# Fitting an antibody Fv to a charged helical site on a Cobetia DUF1090 protein

The site on this DUF1090 family protein from Cobetia posed a problem of mixed chemistry. Its helices carried leucines among acidic and basic side chains, and a short connecting loop exposed backbone groups. A binder had to cover nonpolar surface while leaving the neighbouring charges with partners or access to water.

Target sequence: MPLIAMGLSALASSVSAASPELVTGCQDKADSIKQELEDANAQGNAHKVEGLKKALAAVENGCDESTLHKEREQKIREREEEVGERRQELEDALSDGDKDKIEKKEKKLTEAQKALSEARGELAVDGSL

Starting antibody Fv: VH: QVQLQESGPGLVKPSETLSLTCTVSGFSVKKSMTHWVRQAPGKGLEWLGVIYRNGNIDYNTPFTSRLTISVDTSKNQFSLKLSSVTAADTAVYYCARNNRRNGEHWGQGTLVTVSS VL: EIVLTQSPDFQSVTPKEKVTITCRASQSLLEFLHWYQQKPDQSPKLLIKHATELQSGIPSRFSGSGSGTDFTLTINSLEAEDAATYYCQQLKYSPATFGQGTKLEIK

Folding the sequences together gives this model.
């Protein structure tokens, strides 16, 4: 599938100091909606098609790179705060010595860290994740 | 003001029991996780055991047969007993508390020498 | 039990140089790794909690980094008063453990 690999590797160059081939956040959002729209059309899901057309129009008419970037940064800050809260809860459980609570809080912290990692990945232009 | 102070005999004979008390003020022994740590002269820190806020106690593996940690809530004290001591048990003994909001506090340490 | 391996064991350092001390854990601690400073005849003093949280009253030349199994304590511009032994510690798993220590001396 060379064309698919080429499309996915629009960054095959190192994407190092300058990445003019990188798709902006607004364009990535529009491309993602277009892909979902193709899938929904193929499935014959008329309600989903209608919703996706409206979302695409909103992005094409109103997406601002500065606003989108600020929204993603805010999402990252919120995830960082959540990680901090889950870490404190695990530290409290460790001090309490309750093994069941420790296990539950460790799972919640791990989940919060995963959500933070995903939010940071959304700020990056690599759509492979 | 949170303070911890170790007390007990500075000299203990081999084969006898080393007995130490940590007297705390400024917090209840039931509100913090409290540890015993020791340091042999010229050596690193060695964790001995802990009493958790729920009252459970964990000991470091080499000490499980010789070490007893206990609490006296009426005196606001932690205690350590180490049986069958040898010269290898000569160390400075610290009690310490970990509190999630107020950080960590250590006693001054007390030297216990095991000698005939 | 979790083994914490520090490096180096000993370092003689010129004032104002940058010093890096590492701690490797035998399994993941997430960020639950702590750094202590101990001067001769004193109790250990907590410098860094949770790998990166500088404690109140600790000079800003100290910093910590890392997560998982690899952690670093950095002193960006060494001062004479920083001559001490440094320990990493974990309390996430029982038994709690310390690294073997890193002694810093001033040249």
């Amino acid at each position: 599938m060379p064309l698919i690999a080429m499309g996915l590797s629009a960054l095959a160059s190192s994407v190092s100091a300058a990445s003019p081939e990188l798709v902006t956040g607004c364009q990535d959002k529009a491309d993602s909606i277009k892909q979902e729209l193709e899938d929904a059309n193929a499935q014959g899901n008329a309600h989903k098609v209608e919703g996706l057309k409206k979302a695409l129009a909103a992005v094409e008419n109103g997406c601002d790179e500065s606003t989108l970037h600020k929204e993603r940064e805010q999402k990252i800050r919120e995830r960082e705060e959540e990680v901090g809260e889950r870490r404190q809860e695990l530290e409290d459980a460790l001090s309490d010595g309750d093994k069941d609570k420790i296990e539950k809080k460790e799972k919640k912290l791990t989940e919060a860290q995963k959500a933070l990692s995903e939010a940071r990945g959304e700020l990056a232009v690599d759509g492979s994740l | 003001q949170v303070q911890l102070q170790e007390s007990g005999p500075g000299l203990v004979k081999p084969s006898e029991t080393l007995s130490l008390t940590c007297t705390v003020s400024g917090f209840s022994v039931k509100k913090s996780m409290t540890h015993w740590v020791r340091q042999a002269p010229g050596k690193g820190l060695e964790w001995l055991g802990v009493i958790y806020r729920n009252g459970n106690i964990d000991y470091n593996t080499p000490f499980t047969s010789r070490l007893t940690i206990s609490v006296d809530t009426s005196k606001n004290q932690f205690s350590l007993k180490l049986s069958s001591v040898t010269a290898a048990d000569t160390a400075v003994y610290y009690c310490a508390r970990n509190n999630r909001r107020n950080g960590e506090h250590w006693g001054q340490g007390t030297l216990v020498t095991v000698s005939s | 039990e979790i083994v914490l391996t520090q490096s180096p064991d000993f370092q003689s350092v010129t004032p104002k140089e940058k010093v890096t001390i590492t701690c490797r854990a035998s399994q993941s601690l997430l960020e639950f790794l702590h750094w202590y400073q101990q001067k001769p005849d004193q109790s250990p003093k907590l410098l860094i909690k949770h790998a990166t949280e500088l404690q109140s009253g600790i000079p800003s030349r100290f910093s910590g980094s890392g997560s998982g199994t690899d952690f670093t304590l950095t002193i960006n511009s060494l001062e004479a008063e920083d001559a001490a032994t440094y320990y990493c510690q974990q309390l996430k798993y029982s038994p709690a453990t310390f690294g073997q220590g890193t002694k810093l001396e001033i040249k």

Residues were numbered sequentially along each chain, not by an antibody convention. All structures and binding changes were computed predictions, not measurements. Each round modified the incumbent, the best design up to that point.

## 1. Light-chain Lys92Leu

Light-chain Lys92, in CDR-L3, formed a salt bridge with target Glu106. Owing to Lys92Leu, the complex was predicted to strengthen, and the variant became the incumbent.

Leu92 lay against target Leu90 and Leu94, suggesting that covering these leucines was worth more than an exposed ion pair. Contacts also shifted elsewhere. Heavy-chain Tyr52 reached target Leu94, heavy-chain Asn56 hydrogen-bonded to the backbone of target Gly97, and heavy-chain Asp58 paired with target Lys99. Hydrogen bonds from heavy-chain Arg53 to the target Asp92 backbone and from light-chain His50 to target Glu91 were lost.

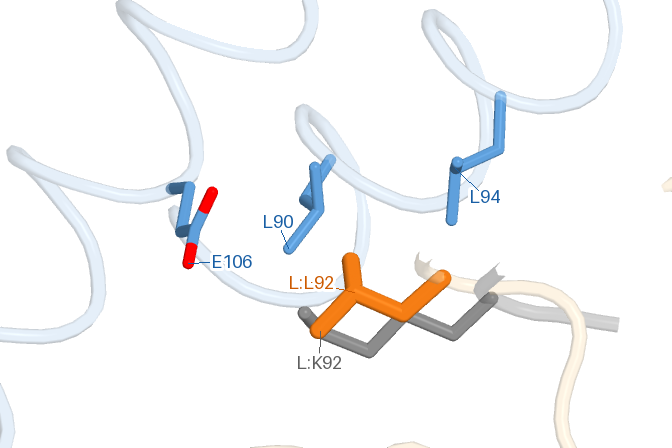
Light-chain Lys92Leu beside target Leu90, Leu94 and Glu106, with the old side chain gray, the new one orange and target residues blue. In every panel, a dashed line is a polar contact in that particular model; the description keeps to bonds found in a majority of the models.

## 2. Heavy-chain Arg53Thr

Heavy-chain Arg53, in CDR-H2, rested on target Ser95 and Asp96, making a backbone-to-backbone hydrogen bond with the first and a salt bridge with the second. The modelled complex with the Arg53Thr variant was less tight than the incumbent's, so arginine stayed.

No reliable pose emerged, leaving the cause open. Threonine branches next to the backbone and may have disfavoured the loop shape needed to meet target Ser95.

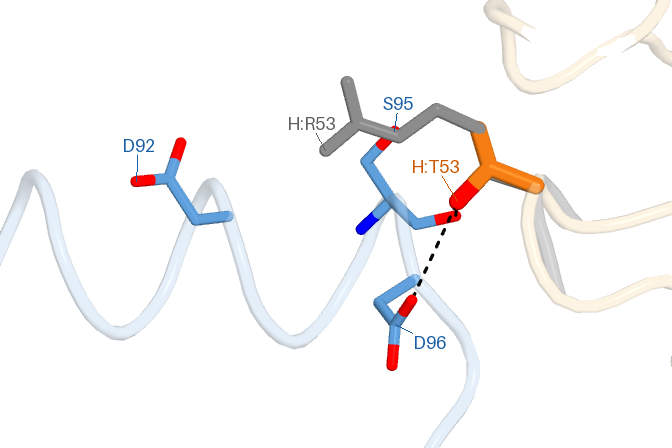
Heavy-chain Arg53Thr with target Asp92, Ser95 and Asp96.

## 3. Heavy-chain Met33Leu

Heavy-chain Met33, in CDR-H1, touched target Ser95. Judged against the incumbent, the Met33Leu variant's predicted hold was neither firmer nor looser, and the mutation was not kept.

Leucine preserved that contact, although heavy-chain Arg53 stopped packing against target Asp96. Another nonpolar side chain of similar size apparently served about as well.

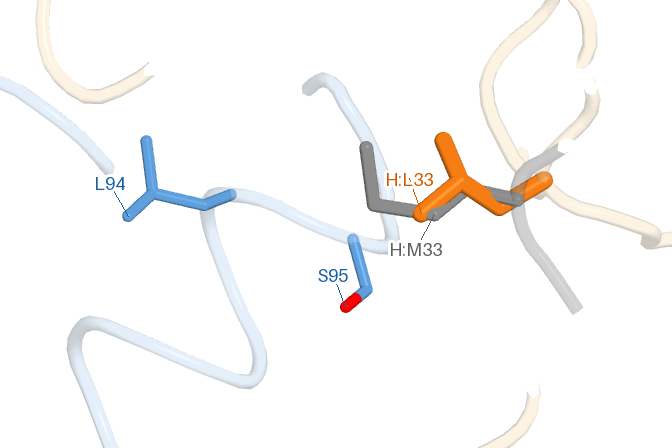
Heavy-chain Met33Leu with target Leu94 and Ser95.

## 4. Light-chain Phe32Tyr

Light-chain Phe32, in CDR-L1, sat among target Arg87, Leu90, Glu91, Leu94 and Leu109. In terms of predicted binding, Phe32Tyr was a step backward from the incumbent and was discarded.

The variant could not be placed with confidence. Tyrosine adds only a hydroxyl, so this leucine-rich patch plausibly lacked either room or a hydrogen-bond partner for it.

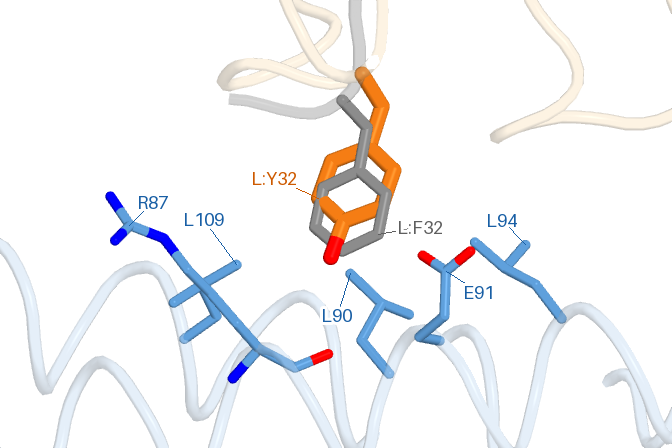
Light-chain Phe32Tyr with target Arg87, Leu90, Glu91, Leu94 and Leu109.

## 5. Heavy-chain Met33Leu and Arg100Asn, light-chain Phe32Tyr and Glu53Thr

Heavy-chain Met33 touched target Ser95, and light-chain Phe32 covered the leucine patch. Heavy-chain Arg100 (CDR-H3) and light-chain Glu53 (CDR-L2) formed salt bridges with target Asp92 and Arg87, respectively. The combined variant, set against the incumbent, was a weaker predicted binder and was dropped.

Its pose was uncertain. Phe32Tyr had been unfavourable alone and could have explained the loss, so the value of the salt bridges remained unresolved.

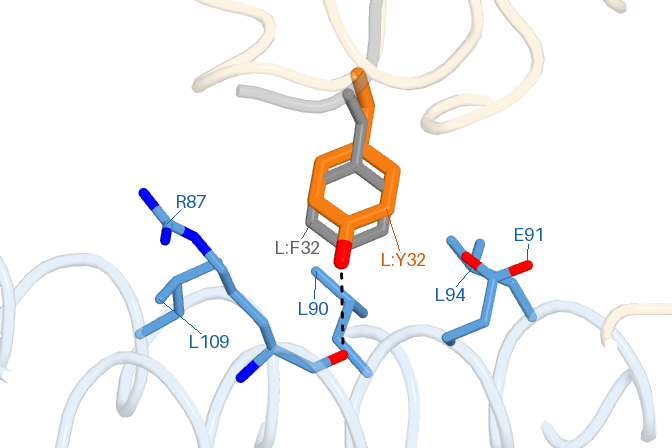
Light-chain Phe32Tyr with target Arg87, Leu90, Glu91, Leu94 and Leu109.

## 6. Light-chain Ser94Thr

Light-chain Ser94, in CDR-L3, only grazed target Lys99. With Ser94Thr, the complex was predicted to stay about as stable as before, and serine was retained.

Threonine found no persistent target contact, so its extra methyl group probably had little to act on.

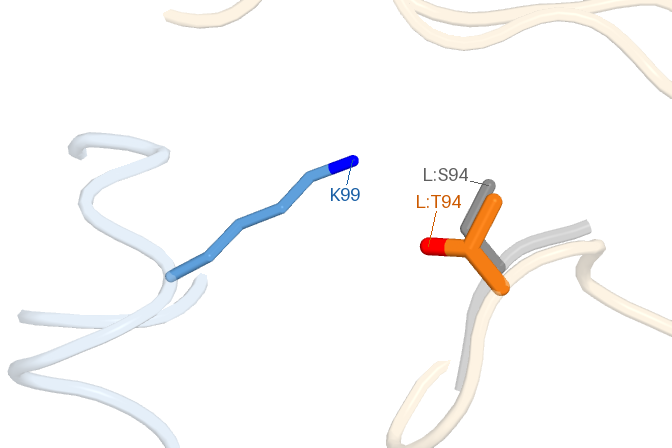
Light-chain Ser94Thr with target Lys99.

## 7. Heavy-chain Asn56Tyr, light-chain Phe32Tyr, His50Ala and Leu92Phe

Heavy-chain Asn56, in CDR-H2, hydrogen-bonded to the target Gly97 backbone. Light-chain His50, in CDR-L2, leaned on target Arg87 and Glu91, while light-chain Phe32 and Leu92 shared target Leu90 and Leu94. The complex with this variant was computed to be far less tight than the incumbent's, and none of the mutations was kept.

There was no trustworthy pose to inspect. Enlarging both residues over the leucine patch may have crowded it, but no single mutation could be blamed.

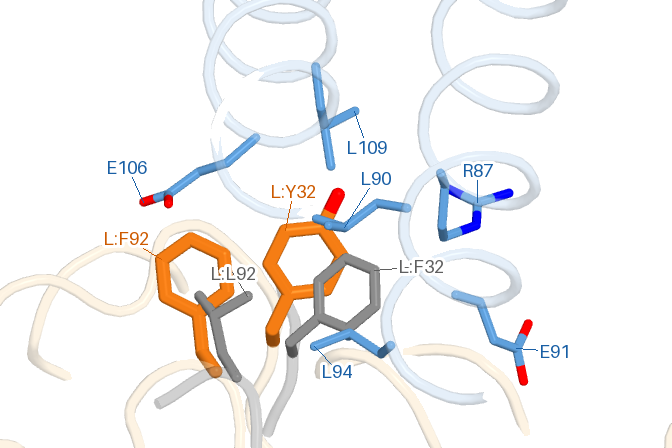
Light-chain Phe32Tyr and Leu92Phe, laid onto the earlier design's pose, with target Arg87, Leu90, Glu91, Leu94, Glu106 and Leu109.

## 8. Heavy-chain Tyr52Pro and Arg53Leu, light-chain Phe32Arg and Tyr93His

Heavy-chain Tyr52 contacted target Leu94, Asp96 and Gly97, and heavy-chain Arg53 engaged target Ser95 and Asp96. Light-chain Phe32 occupied the leucine patch, while light-chain Tyr93, in CDR-L3, touched and hydrogen-bonded to target Glu106. Judged against the incumbent, the variant's modelled hold was far looser, and it was set aside.

Its contacts could not be assigned. Proline might have distorted CDR-H2, and arginine would have brought positive charge onto the leucines near target Arg87, but the individual effects were inseparable.

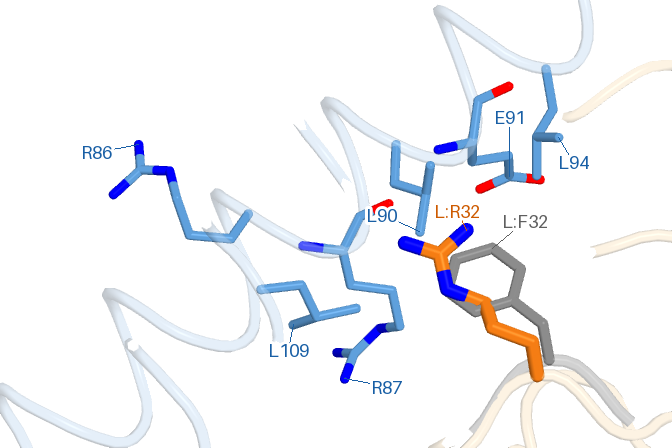
Light-chain Phe32Arg, laid onto the earlier design's pose, with target Arg86, Arg87, Leu90, Glu91, Leu94 and Leu109.

## 9. Heavy-chain Arg53Asn and Arg100Gln, light-chain Glu31Asp and His50Leu

Heavy-chain Arg53 and Arg100 paired with target Asp96 and Asp92, respectively. Light-chain Glu31, in CDR-L1, packed and formed a salt bridge with target Arg87 and hydrogen-bonded to target Gln113. Light-chain His50 touched target Arg87 and Glu91. In terms of predicted binding, the combination was an improvement over the incumbent, and all four mutations were carried forward.

Heavy-chain Asn53 lost the salt bridge but kept the backbone hydrogen bond and packing with target Ser95. Heavy-chain Gln100 lay against target Glu91 and hydrogen-bonded to its backbone. Light-chain Asp31 retained only the salt bridge, and light-chain Leu50 touched the same residues as histidine had. The arginine salt bridges thus seemed dispensable here, although the contacts did not reveal the source of the gain.

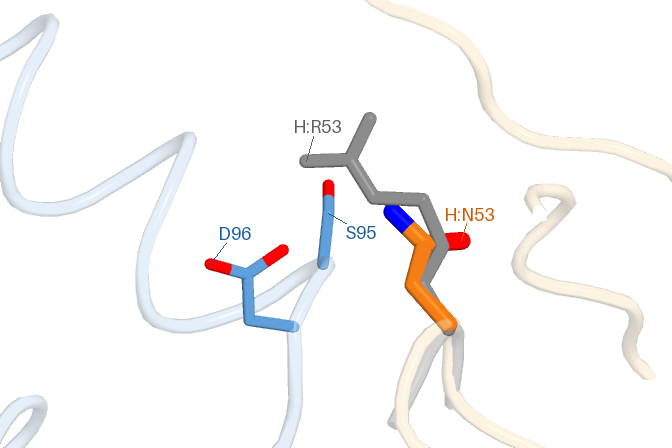
Heavy-chain Arg53Asn with target Ser95 and Asp96, the old binder laid onto the new pose.

## 10. Heavy-chain Asp58Tyr

Heavy-chain Asp58, in CDR-H2, formed a salt bridge with target Lys99. Owing to Asp58Tyr, the modelled complex weakened greatly, so aspartate stayed.

Tyrosine still touched the lysine but could not balance its charge, and heavy-chain Asn56 lost its hydrogen bond to target Gly97. The ion pair had probably helped anchor this edge of the interface.

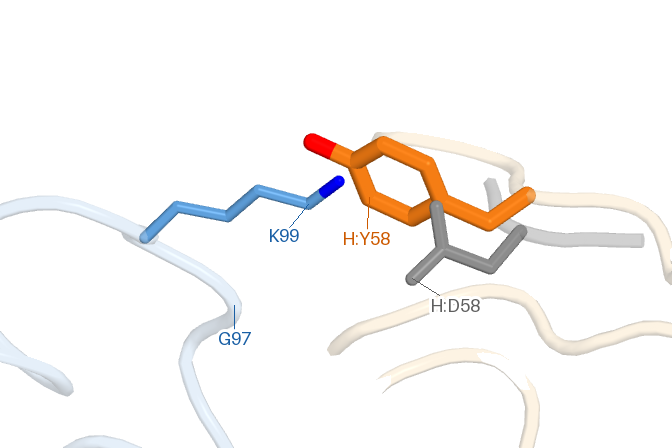
Heavy-chain Asp58Tyr with target Gly97 and Lys99.

## 11. Heavy-chain Gln100Arg

Heavy-chain Gln100 packed against target Glu91 and hydrogen-bonded to its backbone. The Gln100Arg revertant, set against the incumbent, was predicted to be a roughly equivalent binder, and glutamine remained.

Arginine touched target Gln88 and Glu91, hydrogen-bonded to the former and restored the salt bridge with target Asp92. Either long polar side chain seemed adequate, suggesting that this position had not driven the gain in round 9.

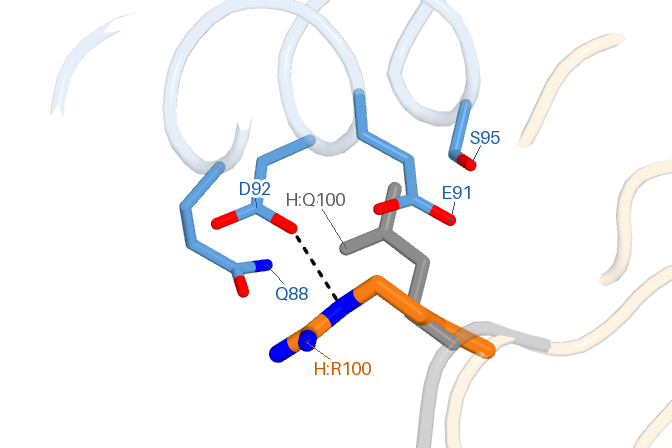
Heavy-chain Gln100Arg with target Gln88, Glu91, Asp92 and Ser95.

## 12. Heavy-chain Asn53Asp and Asp58Arg, light-chain Phe32Leu and Leu92Asp

Heavy-chain Asn53 and Asp58 engaged target Ser95 and Lys99, respectively, while light-chain Phe32 and Leu92 covered the leucine patch. The complex with this variant was predicted to be much less tight than the incumbent's, and the set was rejected.

No dependable pose was obtained. Possible causes included repulsion between heavy-chain Arg58 and target Lys99, repulsion between heavy-chain Asp53 and target Asp96, and a smaller, partly charged cover over the leucines.

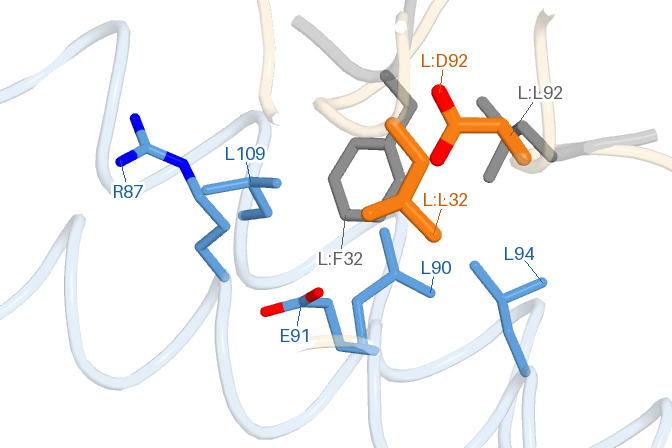
Light-chain Phe32Leu and Leu92Asp, laid onto the earlier design's pose, with target Arg87, Leu90, Glu91, Leu94 and Leu109.

## 13. Heavy-chain Met33Ile

Heavy-chain Met33 still rested on target Ser95. Judged against the incumbent, the Met33Ile variant's computed hold was looser, and methionine was kept.

Isoleucine maintained the contact, but its surroundings shifted. Heavy-chain Tyr52 exchanged target Leu94 for Ser95, and heavy-chain Asn54 lost its backbone-to-backbone bond with target Asp96 and its packing against Gly97. Light-chain Leu30 gained contact with target Glu106. Since leucine had been tolerated, isoleucine's branching near the backbone may have displaced CDR-H2.

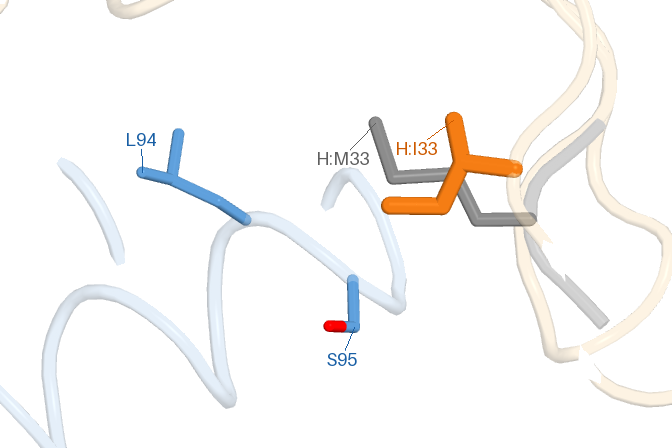
Heavy-chain Met33Ile with target Leu94 and Ser95.

## 14. Light-chain Tyr93His

By this stage, light-chain Tyr93 made only marginal contact with target Glu106. In terms of predicted binding, Tyr93His was an improvement over the incumbent and was adopted.

Histidine packed against the glutamate and hydrogen-bonded to it, perhaps because the smaller ring placed a donor at a better distance. Light-chain Leu92 also reached target Glu106, and heavy-chain Asn53 reached target Asp96. In round 8, the accompanying mutations had probably masked any benefit.

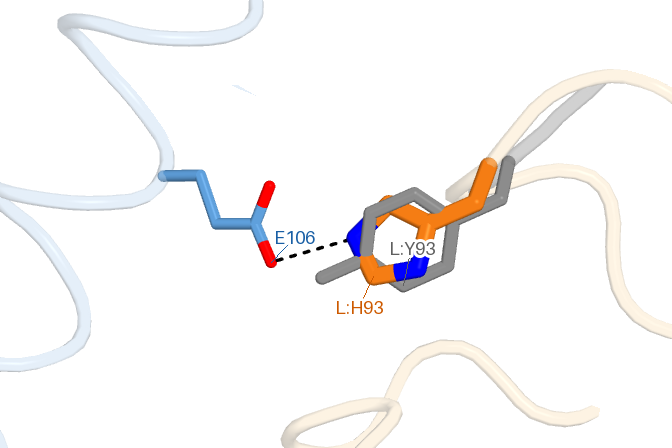
Light-chain Tyr93His with target Glu106.

## 15. Heavy-chain Asn54Lys

Heavy-chain Asn54, in CDR-H2, lay against target Asp96 and Gly97 and hydrogen-bonded to both backbones. The Asn54Lys variant, set against the incumbent, was an approximately equal binder in the prediction and was not adopted.

Lysine kept only the packing against target Asp96, which heavy-chain Asn53 no longer touched. The contacts did not explain why these losses cost so little.

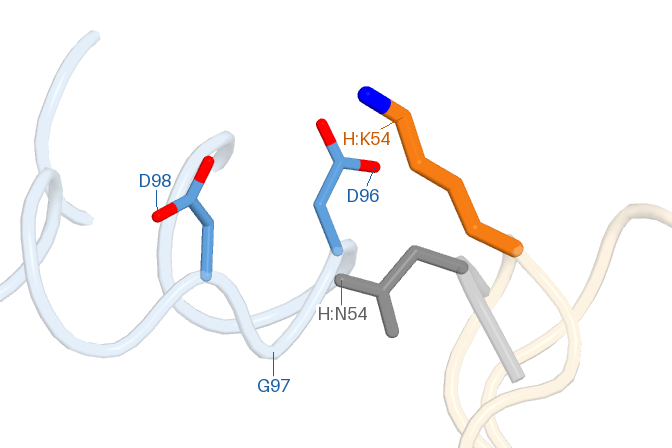
Heavy-chain Asn54Lys with target Asp96, Gly97 and Asp98.

## The final design and what the predictions favoured

The best design was the round 14 variant, carrying heavy-chain Arg53Asn and Arg100Gln with light-chain Glu31Asp, His50Leu, Lys92Leu and Tyr93His. It was predicted to bind far better than the start, with moderate confidence in the modelled interface.

Final sequence: VH: QVQLQESGPGLVKPSETLSLTCTVSGFSVKKSMTHWVRQAPGKGLEWLGVIYNNGNIDYNTPFTSRLTISVDTSKNQFSLKLSSVTAADTAVYYCARNNQRNGEHWGQGTLVTVSS VL: EIVLTQSPDFQSVTPKEKVTITCRASQSLLDFLHWYQQKPDQSPKLLIKLATELQSGIPSRFSGSGSGTDFTLTINSLEAEDAATYYCQQLLHSPATFGQGTKLEIK

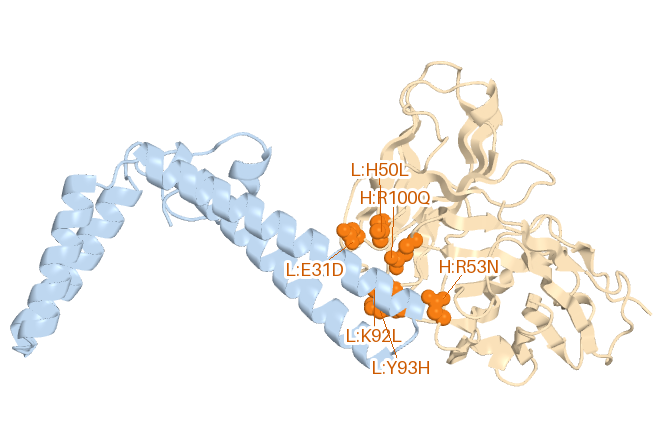
The final complex, with the target pale blue, the binder pale orange and side chains that differ from the start as orange spheres.

The predictions favoured nonpolar cover for the target's leucine patch, supplied by light-chain Phe32 and Leu92. Around it, they favoured heavy-chain Asp58 opposite target Lys99 and light-chain His93 opposite target Glu106. Light-chain Asp31 and Lys49 paired with target Arg87 and Glu91, though neither was tested alone.

Along target Ser95 to Gly97, CDR-H2 asparagines supplied backbone hydrogen bonds, although heavy-chain position 54 also tolerated lysine. Heavy-chain position 33 accepted methionine or leucine, and position 100 glutamine or arginine. The predictions argued against tyrosine at light-chain 32, lysine at light-chain 92, isoleucine at heavy-chain 33, threonine at heavy-chain 53 and, especially, trading the heavy-chain Asp58 salt bridge for aromatic packing.